# Minibinder design against SsaH

The target is SsaH, a type III secretion system protein from Burkholderiaceae. Its site is a mostly helical surface near the N-terminus, rich in leucine and alanine, with a tyrosine and a few polar and charged side chains.

Target sequence: MSAVLQQEIKRLLVEAAIAAPNYGLTMPAQGLLNALPALGLDRETKALTTAMIRFGLKKPRSALNALKGIDNEDARVLRQTIVEYLEEMERKRRAWMG

Starting minibinder, 78 residues: SIEKEIVEIAREILPGTLELIKNAKPTPKGRKIKRLAKEINTEAAKILLKLHLGADPEELYKKAKELLTIYNKVKKAA

Co-folded model of the target and the binder:
């Protein structure tokens, strides 16, 4: 299978995992998480996929933890997205308590 | 290739099922369509994951074609 097609599959899976929370699709996210140990993914792909699933399952801090030591562009973008989400949640939490 | 055809099917189904979920009416029929669309989305994602991991493309293609048939029926009913 060509490298171009493999990248396309990865992109589609990432997009599906990121969209899942907005549409109540917990089963695809959990199913992928459960399947990860059997998948034989390289370290960086496994970490990125794990982080995306955890973020979709509303576990942003666990998602950041999965990205520790991963230094590629996809991880940088996802890390920034999660950090921005956490900062927004903190602003909302403080407003609620105020 | 067979792999490319599987990916093209998933490329249609994944966003299409999200649109079905988004647009589902608050009626018993709409709730059924939403439930089916979630299941179809899940199965398409599983097929792509298995393809990425090197599962048999012939078997995955059969599953993808069956799923596309189900998707088209649900889309028509929506």
């Amino acid at each position: 299978m060509s490298a171009v097609l493999q990248q396309e599959i990865k992109r589609l899976l990432v997009e599906a995992a990121i969209a899942a929370p907005n549409y109540g699709l917990t089963m695809p996210a959990q199913g992928l998480l459960n399947a990860l140990p059997a998948l034989g993914l390289d370290r960086e792909t496994k970490a990125l996929t794990t982080a995306m699933i955890r973020f979709g399952l509303k576990k942003p801090r666990s998602a950041l933890n999965a990205l520790k030591g991963i230094d590629n562009e996809d991880a940088r973008v996802l890390r920034q997205t999660i950090v921005e989400y956490l900062e927004e949640m903190e602003r909302k939490r403080r407003a609620w308590m105020g | 290739s067979i792999e490319k055809e599987i990916v093209e099917i998933a490329r249609e189904i994944l966003p299409g099922t999200l649109e079905l979920i988004k647009n589902a009416k608050p009626t018993p029929k709409g709730r059924k369509i939403k439930r089916l669309a979630k299941e179809i989305n899940t199965e398409a994602a599983k097929i792509l994951l298995k393809l990425h991991l090197g599962a048999d493309p012939e078997e995955l293609y059969k599953k993808a074609k069956e799923l596309l048939t189900i998707y088209n029926k649900v889309k028509k009913a929506a």

A structure prediction model supplies every structure and binding outcome here; none is measured. Each candidate is made from the best design so far, called the parent, and compared with it.

## R11K

What does exchanging one positive side chain for another in binder helix 1 do? R11K makes binding more likely, by the model. Arginine lies against target E8 and forms a salt bridge with it. Lysine keeps the bridge and also meets target L12, perhaps because its slim hydrocarbon stem fits against the leucine. This candidate becomes the parent.

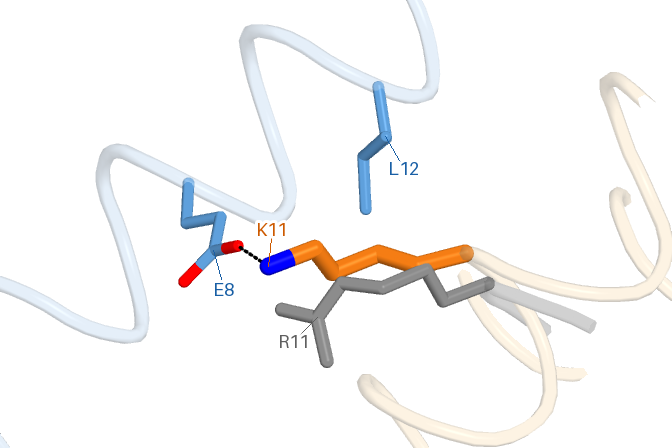
R11K beside target E8 and L12, with the old side chain gray, the new one orange and target residues blue. These views use one predicted model apiece and draw its polar contacts as dashes; the text follows the consensus of the predictions, so the two can differ.

## E3I/T42F

How do two hydrophobic replacements on separate helices fare? The model finds E3I/T42F far less likely to bind. In the parent, binder E3 touches target M1 and binder T42 rests on target P28. The candidate cannot be placed reliably on the target, so contacts cannot show which replacement is responsible. Both are dropped.

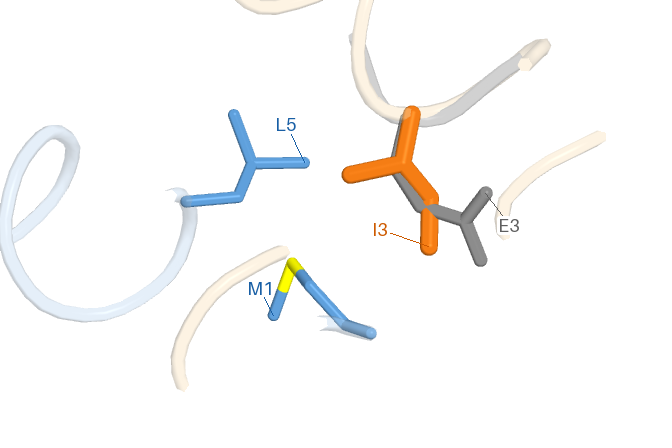
E3I near target M1 and L5, with the candidate laid onto the parent's pose.

## H52F/E66K

What follows from a phenylalanine in helix 2 and a charge reversal in helix 3? H52F/E66K is predicted to be more likely to bind. Binder H52 contacts target I9, K10 and L39; F52 keeps these and adds Q6. A nonpolar ring plausibly suits the aliphatic side chains there. Binder position 66 has no steady target contact in either form, which points toward F52 without isolating it. Both replacements carry forward.

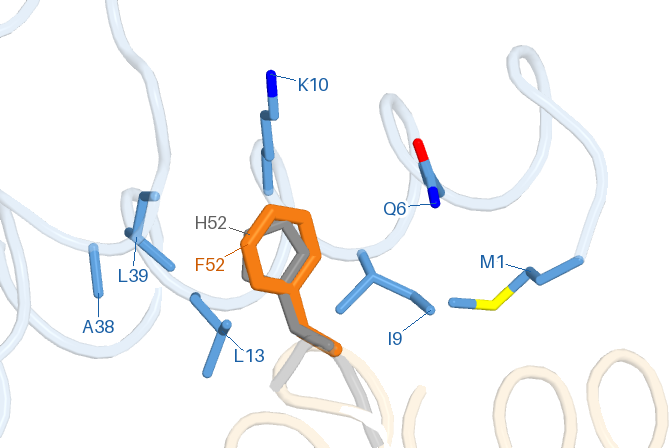
H52F among target Q6, I9, K10 and L39.

## L18W

What happens when a helix 1 leucine becomes tryptophan? With L18W, modelled binding becomes far more likely. Binder L18 reaches only target Y23, whereas W18 also spreads across target E15, A16 and A19. The small alanines probably leave a shallow surface that a broad ring can cover. W18 joins the parent.

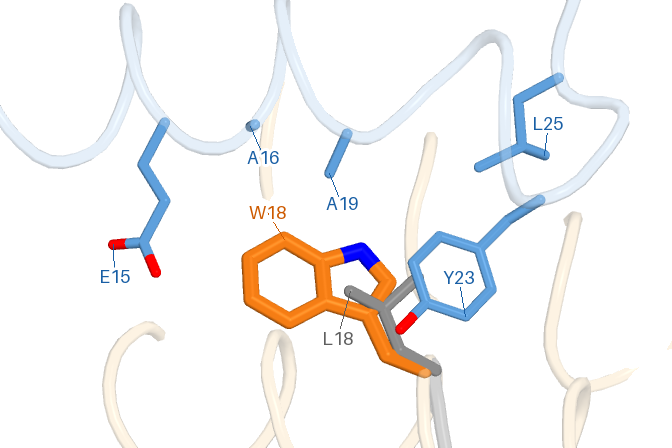
L18W with target E15, A16, A19 and Y23.

## V7K/K11W

What if lysine appears at position 7 and tryptophan takes its place at 11? V7K/K11W is far less likely to bind, according to the model. In the parent, binder V7 sits against target L5, E8 and I9, and binder K11 meets target E8 and L12. The candidate adopts a different pose: its K7 forms a salt bridge with target D74, while its W11 hydrogen-bonds to D74 and touches target V77 and L78. Putting a charge on a hydrophobic patch while removing a salt bridge may disfavor the original pose. The parent stays.

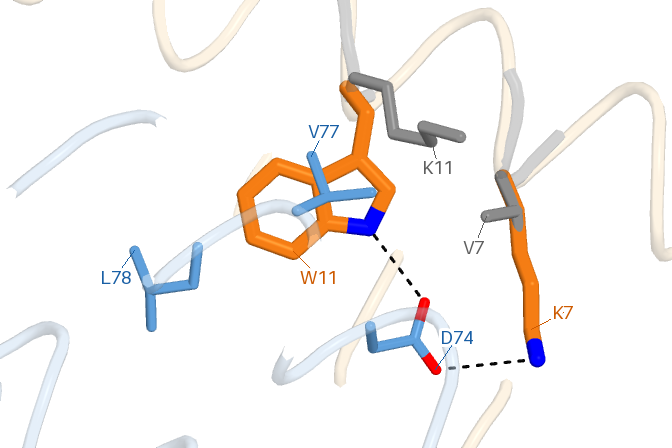
V7K/K11W near target D74, V77 and L78, with the old binder laid onto the new pose.

## K4W/V7Y/L48F

How does the interface respond to three new aromatic rings? The model rates K4W/V7Y/L48F much less likely to bind. Binder position 4 still touches target L5, and position 48 still meets target I9, L12 and L13. Binder Y7 keeps valine's partners, adding target L12 and a hydrogen bond to target E8. Although binder L14 and I21 gain contacts, binder K11 loses both its salt bridge and its contact with target L12. Tyrosine may be displacing the lysine, but no replacement is tested alone, and none is kept.

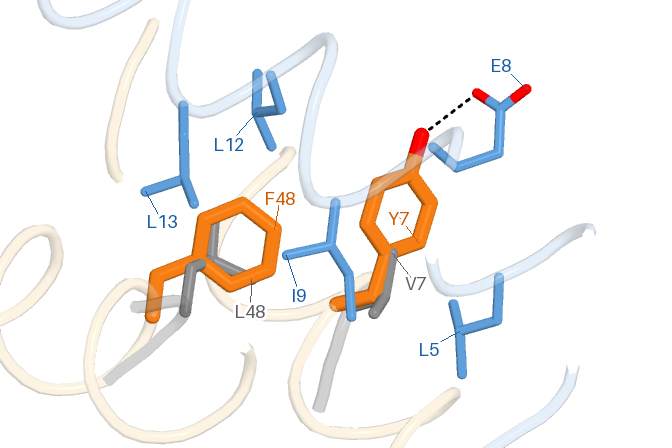
V7Y and L48F against target L5, E8, I9, L12 and L13.

## E12K

Does reversing a charge in helix 1 matter? E12K leaves the predicted likelihood of binding about the same. Neither side chain makes steady contact with the target, which probably explains the indifference. The parent keeps E12.

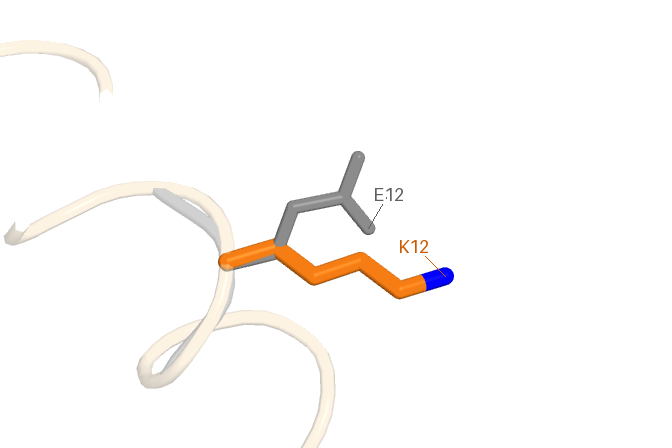
E12K, with no target residue close enough to be drawn.

## F52Y

What difference does one hydroxyl group make? F52Y leaves the candidate far less likely to bind in the model. Like F52, binder Y52 contacts target Q6, I9 and L39, but it loses target K10 and gains a hydrogen bond to the L39 backbone. That bond may not repay the cost of taking the hydroxyl out of water. The earlier histidine is also consistent with a preference for a nonpolar ring. F52 stays.

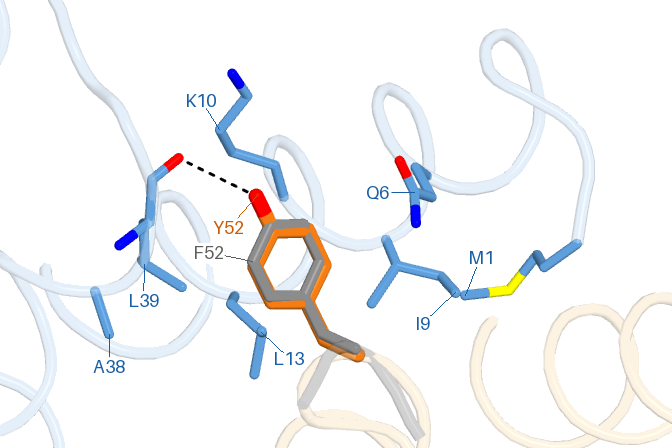
F52Y among target Q6, I9, K10 and L39.

## V7Y/K11Y/I21V

What do two tyrosines and a valine do to helix 1? Binding is predicted to be far less likely with V7Y/K11Y/I21V. The replacements alter the parent's V7 against target L5, E8 and I9, its K11 against target E8 and L12, and its I21 against target Y23. No dependable arrangement of the complex emerges, so the cause is unclear, though tyrosine cannot supply the salt bridge. The candidate is set aside.

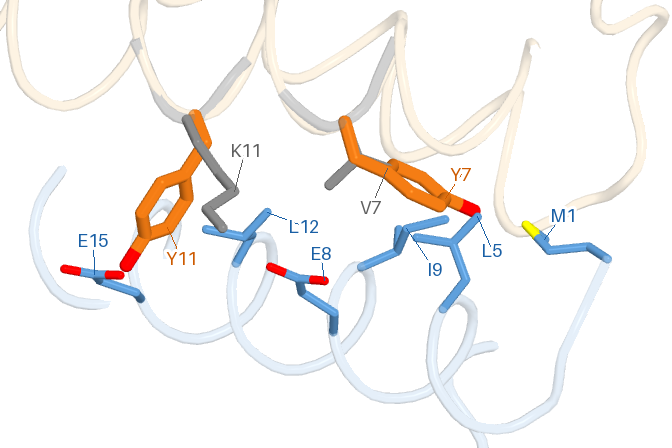
V7Y and K11Y near target L5, E8, I9 and L12, with the candidate laid onto the parent's pose.

## W18L/N23D/N41W

What if tryptophan moves from helix 1 to helix 2, alongside a new aspartate? W18L/N23D/N41W is more likely to bind, by the model. Back as leucine, binder position 18 keeps only target Y23. Binder N41 touches just target L25, but W41 spans target A16, A20, L25 and P28, and binder I21 now reaches L25 too. Binder position 23 has no steady contact before or after.

W41 seems to cover the surface around target A16 from the other helix, making up for the loss of W18, although its effect is not isolated. All three replacements pass into the parent.

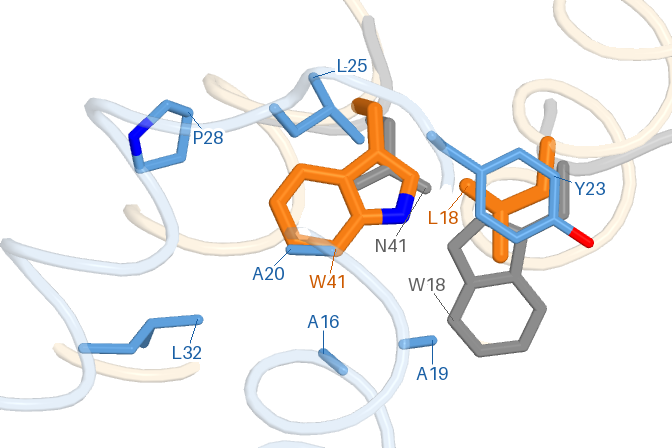
W18L and N41W around target A16, A19, A20, Y23, L25 and P28.

## L48Y/L49W

How do aromatics compare with two adjacent leucines in helix 2? L48Y/L49W lowers the modelled likelihood of binding. Binder L48 lies against target I9, L12 and L13, while Y48 retains only L13. Binder W49 keeps target L13 and A35 and adds A38 and L39. The loss at 48 may outweigh the gain at 49. Both leucines remain.

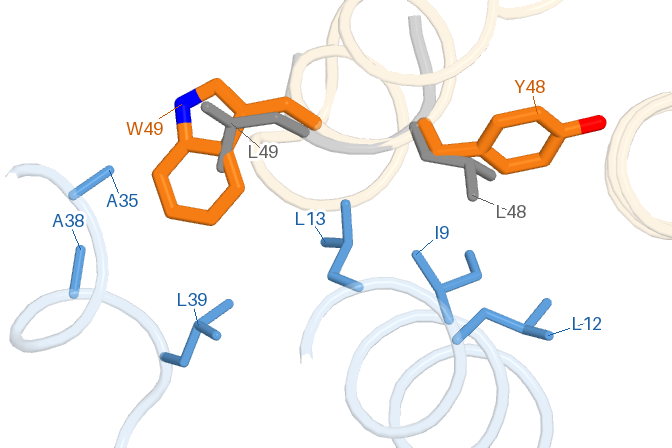
L48Y/L49W with target I9, L12, L13, A35, A38 and L39.

## K4E

What does a negative charge at position 4 change? K4E is about as likely to bind as the parent, the model suggests. Binder K4 only grazes target L5, and E4 settles against it. Neither forms a salt bridge with the target, so charge appears to matter little here. The replacement is not adopted.

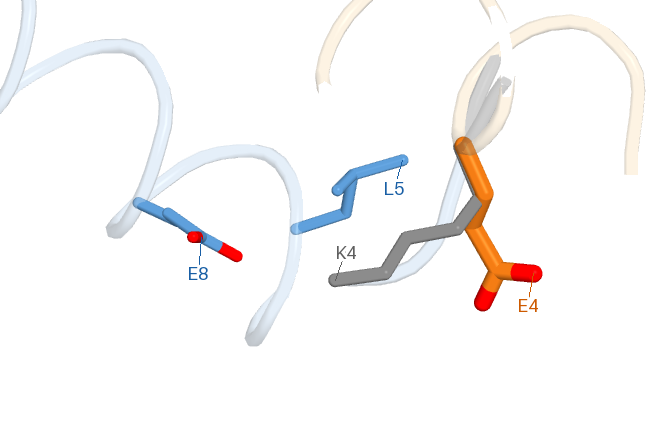
K4E beside target L5 and E8.

## L49I

Are leucine and its isomer interchangeable at position 49? In the model, L49I makes binding less likely. Both touch target L13, but isoleucine trades target A35 for L32. Branching next to the backbone may steer the side chain away from A35, and it generally suits a helix less well. The parent is unchanged.

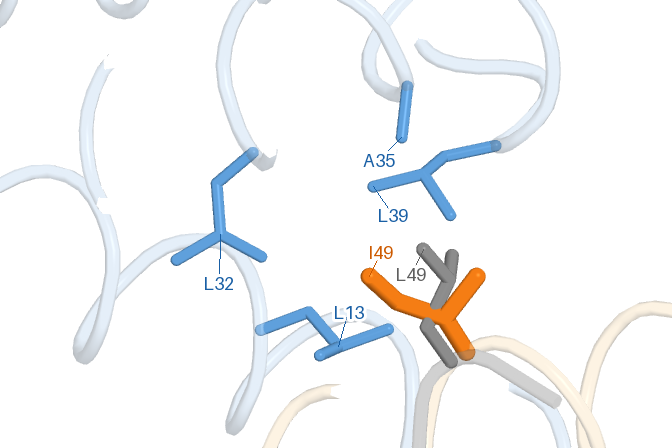
L49I near target L13, L32, A35 and L39.

## L49Y

How does tyrosine fare at the same position? With L49Y, predicted binding is about as likely as before. Binder Y49 preserves leucine's contacts with target L13 and A35 and extends to A38 and L39. This fits the idea that reaching A35 matters, while the added contacts bring no evident benefit. L49 is retained.

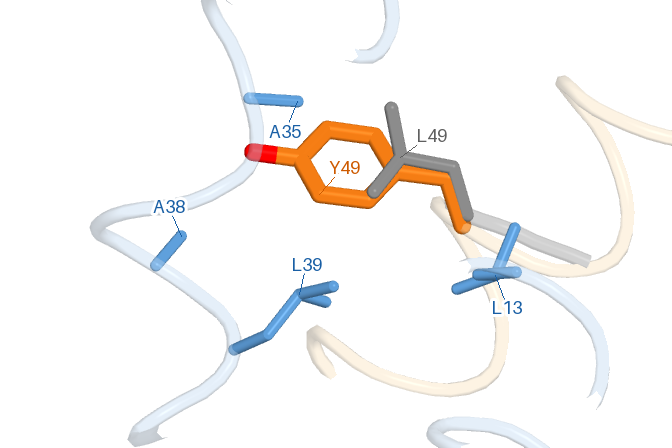
L49Y near target L13, A35, A38 and L39.

## L51A

What comes of trimming a helix 2 leucine to alanine? L51A makes little difference to the computed likelihood of binding. Binder L51 rests on target I9, whereas A51 merely brushes target M1 and I9. Binder V7, L48 and F52 also contact I9 and may cover it well enough. The parent keeps L51.

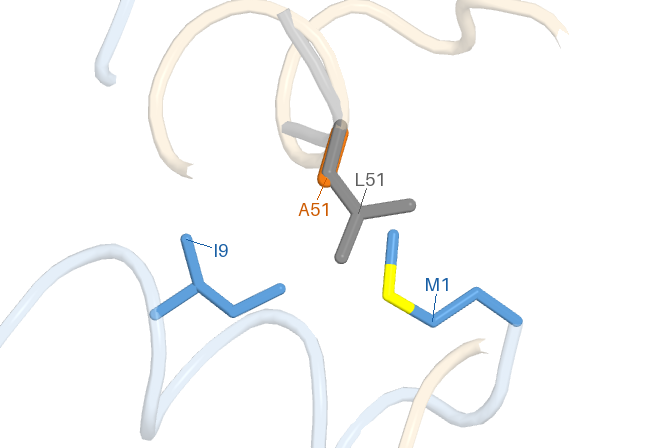
L51A beside target M1 and I9.

## V7W/K11E/L53F

What results from two aromatics and a charge reversal? The model puts V7W/K11E/L53F about level with the parent in likelihood of binding. Binder W7 keeps valine's contacts with target L5 and I9 and adds target E8. Binder E11 gives up target E8 and L12 for a salt bridge with target R11, while binder L14 picks up L12. Where binder L53 skims target A38, F53 lies against A38 and L39. Binder E8 also no longer sits close to the like-charged target E8. Gains and losses may cancel, and the parent stands.

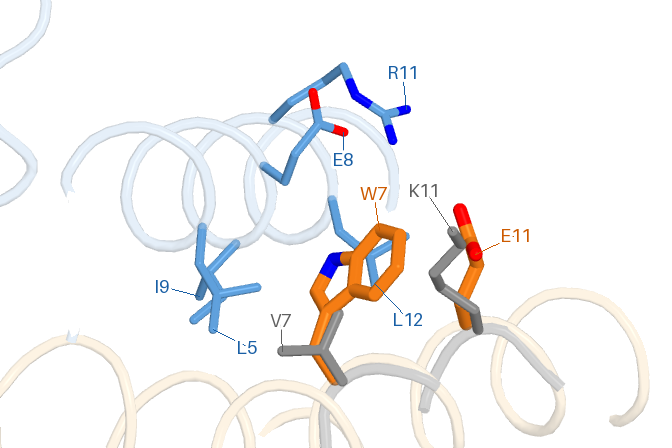
V7W and K11E with target L5, E8, I9, R11 and L12.

## R11K/N23D/N41W/H52F/E66K

The best design overall is the candidate made by W18L/N23D/N41W, which inherits R11K and H52F/E66K. By the model, it is far more likely to bind than the starting design, and its interface is predicted with confidence.

Final sequence: SIEKEIVEIAKEILPGTLELIKDAKPTPKGRKIKRLAKEIWTEAAKILLKLFLGADPEELYKKAKKLLTIYNKVKKAA

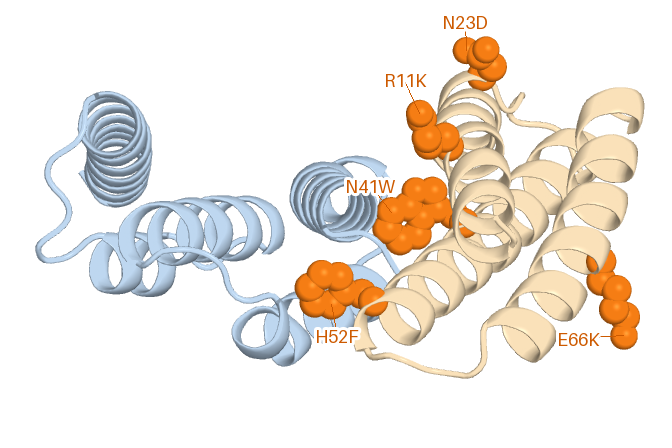
The final complex, with the target pale blue, the binder pale orange and side chains that differ from the start as orange spheres.

## What this target wants from a binder

The predictions favor a largely hydrophobic face built from binder helices 1 and 2. They favor a tryptophan over the surface around target A16, supplied from position 18 or, in the best design, from 41. At binder position 52 they prefer phenylalanine, set against target Q6, I9, K10 and L39. Leucine at 48 covers target I9, L12 and L13, and leucine or tyrosine at 49 reaches target L13 and A35. At position 11, lysine is preferred to arginine, pairing with target E8 while touching L12.

The predictions argue against tyrosine at binder position 52 and isoleucine at 49. They also disfavor E3I/T42F, aromatics at 11 or 48, and lysine or tyrosine at 7, though these appear only in combinations, and one candidate with tryptophan at 7 holds level. Charge reversal at binder position 4 or 12, or alanine at 51, changes predicted binding little.